The target was a bacterial cupin type-2 domain-containing protein. Its site consisted mainly of two strands and the loop between them, offering aromatic side chains and exposed backbone to the binder, a 124-residue nanobody.

Target sequence: MDYSTVKNDWQNRGFSCGIWTDSPGQVWADYVHDTDELIILLEGDIELSFQGKTFRPQVGEEVLIPAKESHTVRNVGNTTSRWYYGYKRG

Starting nanobody: QVQLVESGGGMVQPGGSLRLSCAASGFTSSIWGMSWVRRAPGKGPEWVSTIRIKTGTTSYADSVKGRFTISRDNAKNTLYLQMNSLKPEDTALYYCIANAHYYDGGILIAYPYWGQGTQVTVSS

Structure prediction before any mutation:
């Protein structure tokens, strides 16, 4: 999935776009941020939990994490995981 | 460049304590979070604890909650893991992780840097 295509789409919707890499075993527990967040999984295997739901996004699947929602991201694979991440601007 | 050097591992009896240290060099405001991850023989990596640099917010795996304490000393650029009430299942190679933010070609990148690890052995 091409960075320039995703960045342009997200910019048109008011979102930033960066690349996040996590090591195997990494957990980011009970995170909260003030803005909506978009994530697209690029490689690896992650578990995402929020709003009492837990799921495994497919590679290329866009997920919206609403502003102020407590969420947890786990790298449940044995390799690095990578995703595009973006926050709603302004 | 961020360099991470762990120390403080060793052999200890069950119920004992150890304090791990991770000396960071090249540490800058670009480090967003730091973590401890452990790898027991024949097992995949297991997350232990994370501290967020900006807020000081900490989190722990259920298996270590109440026994381990993560902390950081900004003046010494050092991450710590205080491990109390150690159990044989805590035996592992413990790695220090620093998640750095940087720009590469105008792209914001978040990337994990690993130390070499320090061995903790809890003998029964």
């Amino acid at each position: 999935m091409d960075y320039s295509t995703v960045k342009n789409d997200w910019q048109n919707r008011g979102f930033s776009c960066g690349i996040w890499t996590d090591s195997p075993g990494q957990v980011w527990a009970d995170y909260v941020h003030d803005t909506d967040e978009l994530i697209i999984l690029l490689e690896g295997d992650i578990e995402l939990s929020f709003q009492g739901k837990t799921f495994r996004p497919q590679v290329g699947e866009e997920v919206l994490i609403p502003a102020k929602e407590s969420h947890t991201v786990r790298n449940v694979g044995n390799t690095t995981s990578r995703w595009y991440y973006g926050y709603k601007r302004g | 460049q961020v360099q991470l050097v762990e120390s403080g591992g060793g052999m200890v009896q069950p119920g004992g304590s150890l304090r791990l240290s991770c000396a960071a060099s090249g540490f800058t405001s670009s480090i967003w979070g730091m973590s401890w991850v452990r790898r027991a023989p024949g097992k995949g990596p297991e997350w232990v604890s994370t501290i967020r640099i900006k807020t000081g917010t900490t989190s722990y795996a259920d298996s270590v909650k109440g026994r381990f304490t993560i902390s950081r000393d900004n003046a010494k650029n050092t991450l710590y893991l205080q491990m109390n009430s150690l159990k044989p299942e805590d035996t592992a190679l413990y790695y220090c992780i620093a998640n750095a933010h940087y720009y590469d070609g105008g792209i914001l990148i978040a990337y994990p840097y690993w130390g070499q690890g320090t061995q903790v052995t809890v003998s029964s």

All structures were generated by a model, and the effects on binding were predicted from them rather than measured. Numbering runs sequentially along each chain, without an antibody scheme.

At the start, the binder's third variable loop, CDR3, paired its backbone with target Ile19 and Thr21. CDR1 and CDR2 lay against the target's Trp20, Gln26, Trp28 and Tyr31, while framework residues met its Ser23, Pro24 and Val27. All mutations were in the binder.

## Candidate 1: position 50

Thr50→Glu greatly weakened predicted binding to the target. This CDR2 threonine had hydrogen-bonded to target Gln26 and rested against Trp28. The variant could not be placed reliably on the target, perhaps because a longer, charged side chain was hard to bury there.

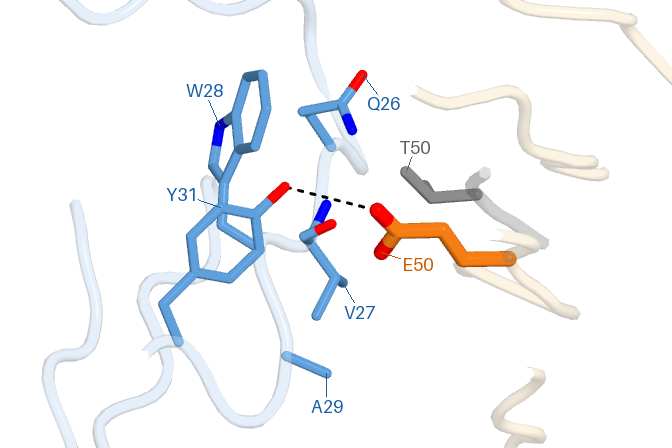
Thr50→Glu, with the old side chain gray, the new one orange, and target Gln26, Val27, Trp28, Ala29 and Tyr31 blue. The close-ups each come from a single predicted structure, whose polar contacts are dashed; some don't hold up in repeat predictions, and the text doesn't count them.

## Candidate 2: position 108

Introducing Leu108→Pro was predicted to lower binding sharply. In CDR3, Leu108 had shared a backbone hydrogen bond with target Ile19. Proline lacks an amide hydrogen and restricts backbone shape, so it may have disrupted the pairing; no dependable complex emerged.

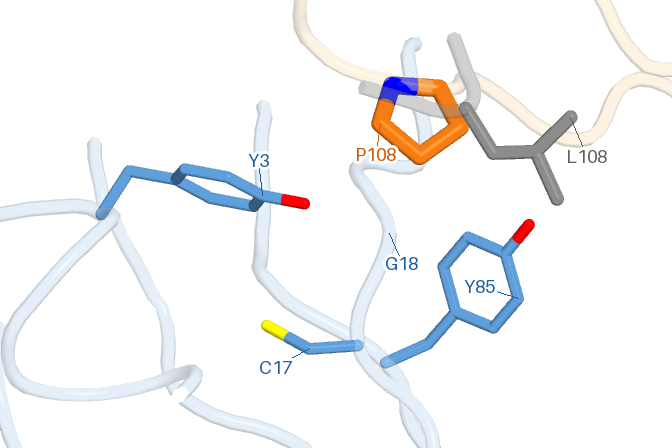
Leu108→Pro beside target Tyr3, Cys17, Gly18 and Tyr85.

## Candidate 3: positions 99 and 112

With Asn99→Gln + Pro112→Ser, the binder was expected to bind far less readily. In CDR3, Asn99 had touched target Trp28, and Pro112 had lain across target Thr21, Asp22 and Ser23. The new arrangement was uncertain, and this candidate alone could not separate the two mutations' effects.

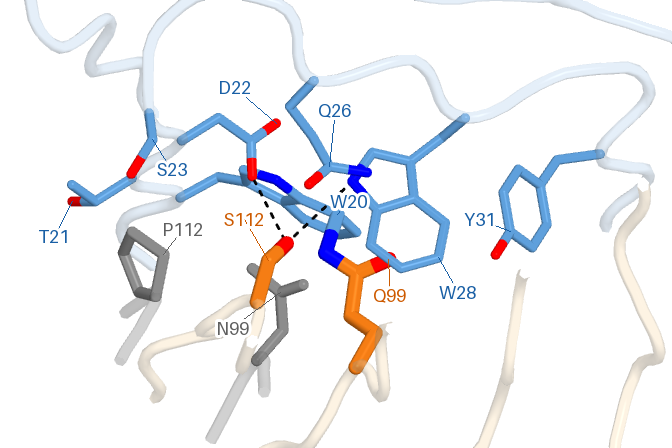
Asn99→Gln + Pro112→Ser near target Trp20 through Ser23, Gln26 and Trp28.

## Candidate 4: position 112

Pro112→Tyr came out far behind the running best in the predictions. Proline's compact ring had fitted against target Thr21 through Ser23, whereas the tyrosine variant found no convincing placement. Added bulk or lost backbone rigidity could have been responsible.

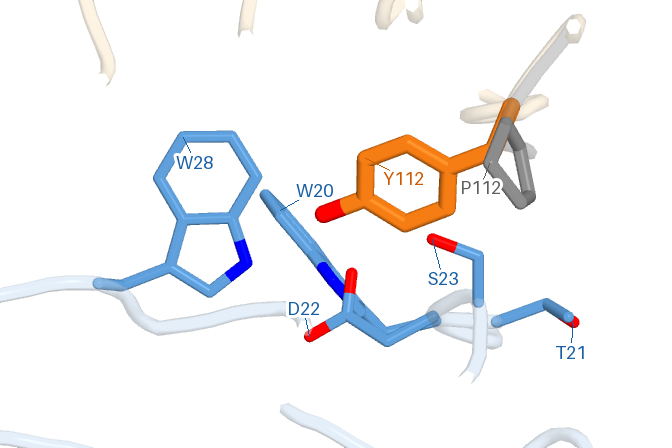
Pro112→Tyr, overlaid on the earlier design's pose, with target Trp20 through Ser23 and Trp28.

## Candidate 5: position 97

Ile97→Leu rendered the binder less potent in modelled binding. At the base of CDR3, Ile97 had only grazed target Ser23 and Gln26, yet the variant's position on the target became uncertain. Those slight contacts did not explain the loss.

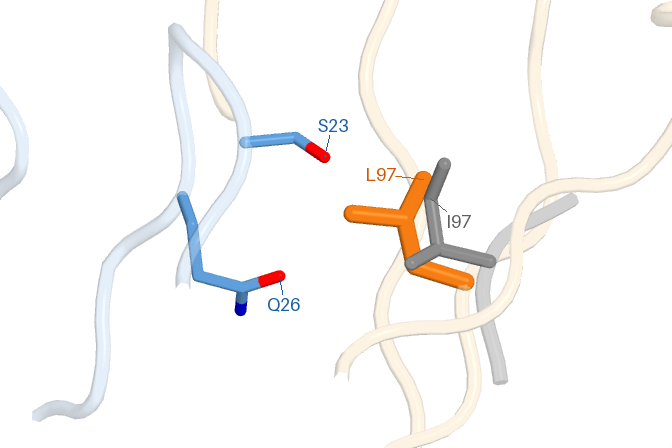
Ile97→Leu near target Ser23 and Gln26.

## Candidate 6: positions 35 and 101

Ser35→Arg + His101→Asn severely weakened computed binding. Ser35 in CDR1 had hydrogen-bonded to target Gln26, while His101 in CDR3 had just brushed target Trp20. No trustworthy complex resulted. Arginine may have overfilled the serine's space, but neither mutation was tried alone.

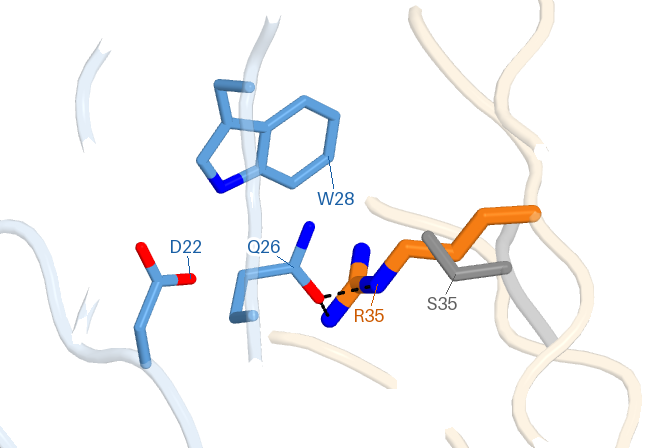
Ser35→Arg with target Asp22, Gln26 and Trp28.

## Candidate 7: position 107

Introducing Ile107→Asp lowered predicted binding substantially. This CDR3 isoleucine had nestled against target Tyr3 and Ile19. Aspartate probably lost that nonpolar packing and brought a charge that is costly to remove from water, although the variant's contacts could not be established.

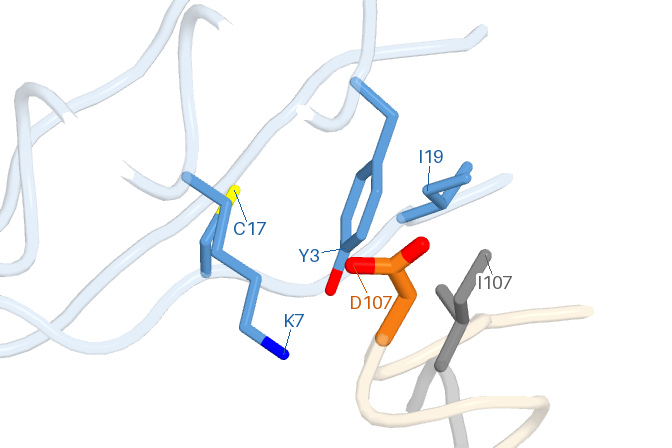
Ile107→Asp, superimposed on the earlier design's pose, with target Tyr3, Lys7, Cys17 and Ile19.

## Candidate 8: positions 107 and 108

Carrying Ile107→Leu + Leu108→Asp, the binder was predicted to bind much less readily. The original pair had supplied packing against target Tyr3 and Ile19 and a backbone bond to Ile19. Either altered branching or the new charge might have unsettled this stretch, but there was no reliable structure to inspect.

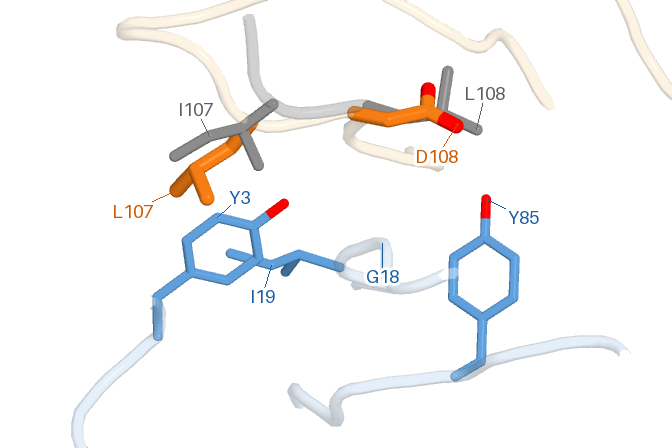
Ile107→Leu + Leu108→Asp beside target Tyr3, Gly18, Ile19 and Tyr85.

## Candidate 9: position 99

Asn99→Trp was computed to be about level with the running best and was not kept. Tryptophan preserved the contact with target Trp28 and also reached Gln26. Elsewhere, binder His101 gained a hydrogen bond to target Tyr85, while binder Trp32 lost touch with target Tyr31. The gains and loss may have cancelled.

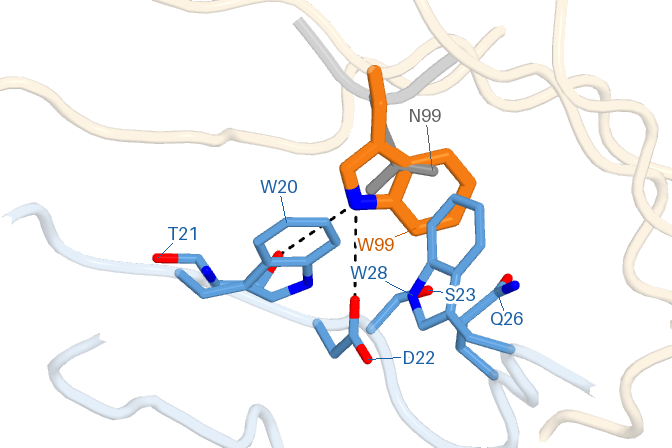
Asn99→Trp among target Trp20 through Ser23, Gln26 and Trp28.

## Candidate 10: position 33

Gly33→Ile made the nanobody a less potent binder in the predictions. The CDR1 glycine had made only marginal contact with target Trp28, and the variant lacked a clear binding orientation. A branched side chain may have crowded its neighbours or strained the loop.

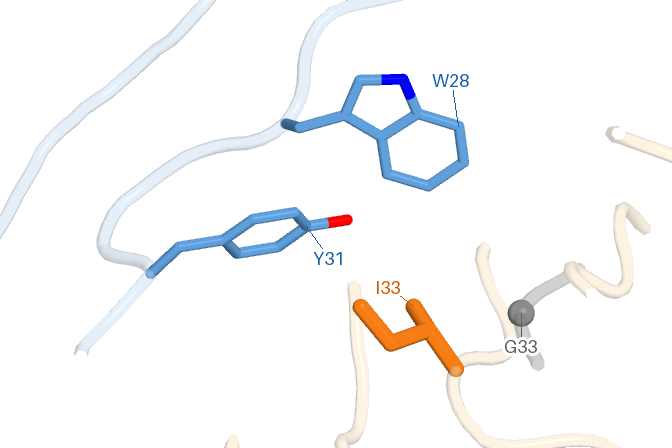
Gly33→Ile near target Trp28 and Tyr31.

## Candidate 11: position 111

Tyr111→Arg weakened modelled binding by a wide margin. This CDR3 tyrosine had leaned on target Thr21. Flexible, charged arginine was plausibly a poor substitute for its flat ring, though the resulting complex was too uncertain to confirm that.

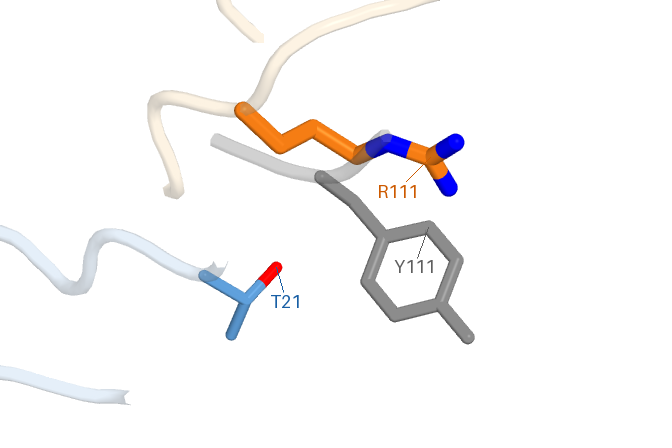
Tyr111→Arg beside target Thr21.

## Candidate 12: positions 107 and 110

Introducing Ile107→Leu + Ala110→Ser was expected to lower binding greatly. Ile107 had contacted target Tyr3 and Ile19; Ala110 had made backbone bonds to target Ile19 and Thr21 and touched Trp20. No credible placement remained. A hydroxyl might have suited that snug spot poorly, but Ile107→Leu, shared with candidate 8, could equally have been the cause.

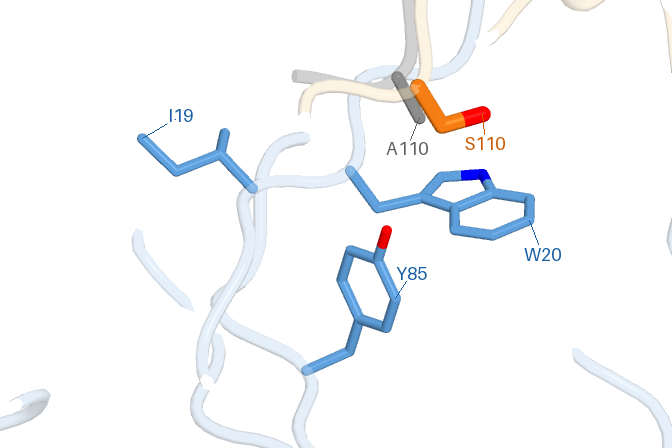
Ala110→Ser with target Ile19, Trp20 and Tyr85.

## Candidate 13: position 32

With Trp32→Tyr, the binder was predicted to bind more readily, and this candidate replaced the start as the running best. The CDR1 tryptophan had spanned target Trp20, Trp28 and Tyr31, whereas the smaller tyrosine kept only Trp20. That reduced contact did not account for the improvement.

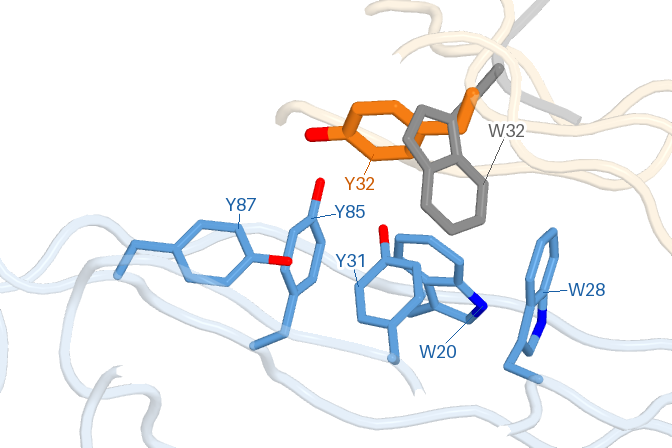
Trp32→Tyr among target Trp20, Trp28, Tyr31, Tyr85 and Tyr87.

## Candidate 14: position 52

Arg52→Ile fell behind the running best in computed binding. Both residues at this CDR2 position lay against target Trp28 and Tyr31. Binder Tyr32, Pro45 and Ile109 even gained contacts, with target Tyr31, Gly25 and Ile19 respectively. The contacts left the decline unexplained, although the position may have preferred a longer, polar side chain.

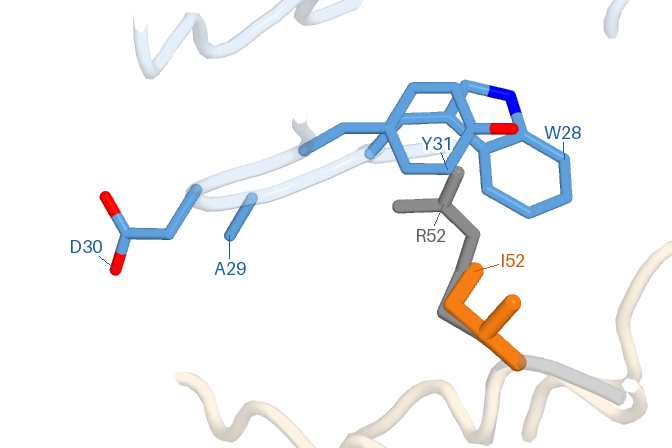
Arg52→Ile beside target Trp28, Ala29, Asp30 and Tyr31.

## Candidate 15: positions 32 and 99

Tyr32→Trp + Asn99→Gln strengthened predicted binding, and both were carried forward. The restored Trp32 again spanned target Trp20, Trp28 and Tyr31. Gln99, one methylene longer than asparagine, kept its contact with target Trp28, added Trp20 and hydrogen-bonded to the Thr21 backbone.

This running best differed from the start only by Asn99→Gln, which isolated that mutation as helpful, probably through its extra reach. It also pointed to Pro112→Ser as the likely problem in candidate 3.

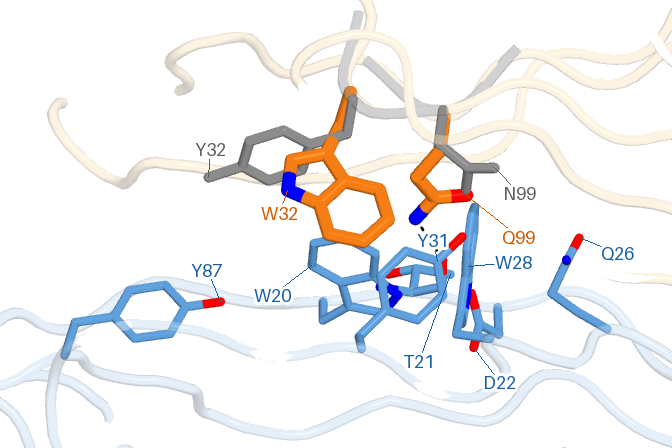
Tyr32→Trp + Asn99→Gln with target Trp20, Thr21, Asp22, Gln26, Trp28 and Tyr31.

## Candidate 16: position 99

Gln99→Tyr rendered the binder far less potent in the predictions. Tyrosine pressed against target Asp22, Gln26 and Trp28 and hydrogen-bonded to Ser23 and Gln26, but gave up Trp20 and the Thr21 backbone bond. Binder Trp47 and Arg52 gained packing, while Trp32 lost target Tyr31 and binder Trp114 lost its hydrogen bond to target Ser23. The new contacts apparently could not compensate for those displaced.

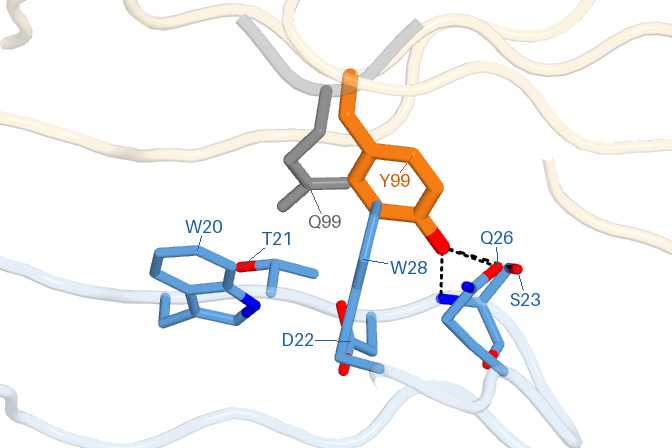
Gln99→Tyr among target Trp20 through Ser23, Gln26 and Trp28.

## Candidate 17: position 52

Introducing Arg52→Gln raised predicted binding and gave a new running best. Glutamine retained the packing against target Tyr31 and added hydrogen bonds to the Ala29 and Asp30 backbone. Binder framework residue Trp47 also gained a backbone bond with target Gly25. A neutral amide, able to both donate and accept hydrogen bonds, probably matched the exposed strand better than arginine did.

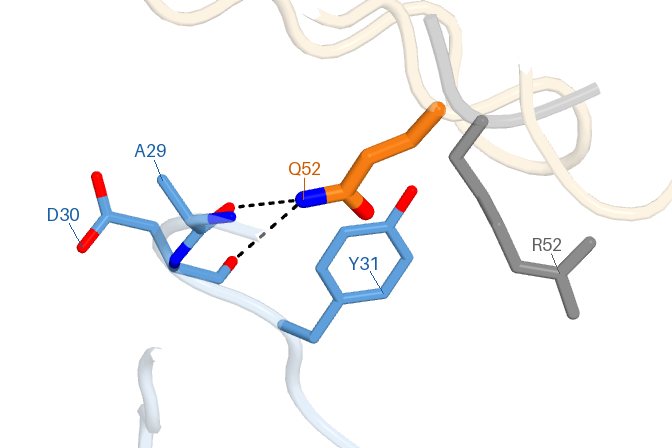
Arg52→Gln beside target Ala29, Asp30 and Tyr31.

## Candidate 18: position 50

With Thr50→Val, the binder was expected to bind about as before, so threonine stayed. The similarly sized valine lost threonine's hydrogen bond, by now to the target Val27 backbone, but kept target Trp28 and reached Tyr31. Binder Trp47 gained contact with target Ala29, and binder Ser59 hydrogen-bonded to target Asp30, possibly offsetting the loss.

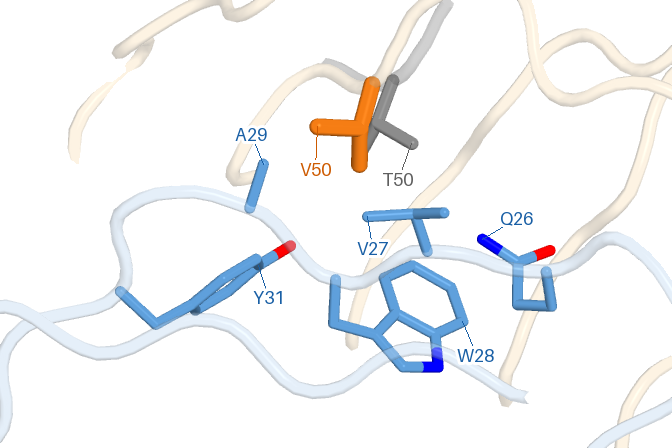
Thr50→Val with target Gln26, Val27, Trp28, Ala29 and Tyr31.

## The overall best

Candidate 17 was the best design, differing from the start by Arg52→Gln + Asn99→Gln. Its predicted binding was far better than the start's, and its interface was modelled with confidence.

Final nanobody: QVQLVESGGGMVQPGGSLRLSCAASGFTSSIWGMSWVRRAPGKGPEWVSTIQIKTGTTSYADSVKGRFTISRDNAKNTLYLQMNSLKPEDTALYYCIAQAHYYDGGILIAYPYWGQGTQVTVSS

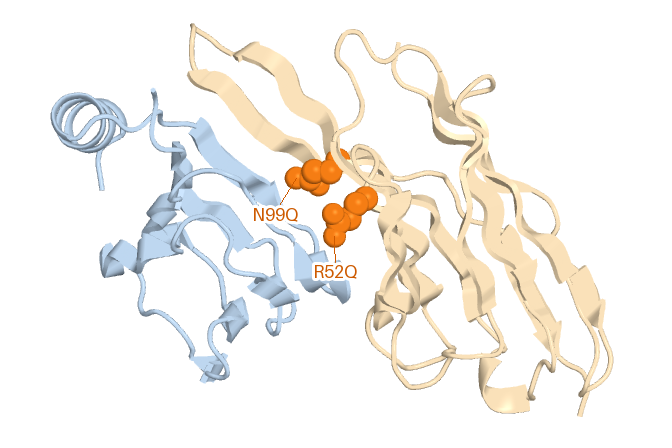
The whole final complex, with the target pale blue, the binder pale orange and the side chains that differ from the start as orange spheres.

## What the target wanted

The predictions favored a CDR3 that paired with the target's Ile19 to Thr21 strand through the backbones of binder Leu108 and Ala110. Around that pairing, they preferred the binder's nonpolar Ile107, aromatic Tyr111 and compact Pro112. Binder Trp32 covered the target's aromatic cluster, where tyrosine also served well alongside Asn99. The binder's small Ser35 met target Gln26, and its framework Pro45, Trp47 and Trp114 held the stretch from target Ser23 to Val27.

Glutamine was favored at binder positions 52 and 99, where it both lay against aromatic rings and hydrogen-bonded to target backbone. Position 50 suited a small, uncharged residue, either threonine or valine.

The predictions argued against acidic residues at binder positions 50 and 107, arginine at 111, proline at 108, tyrosine at 99, isoleucine at 33 or 52, leucine at 97, and replacing Pro112. Additional contacts alone were a poor guide: the favored design kept the strand pairing and aromatic packing, and added amides of suitable length to reach the target's backbone.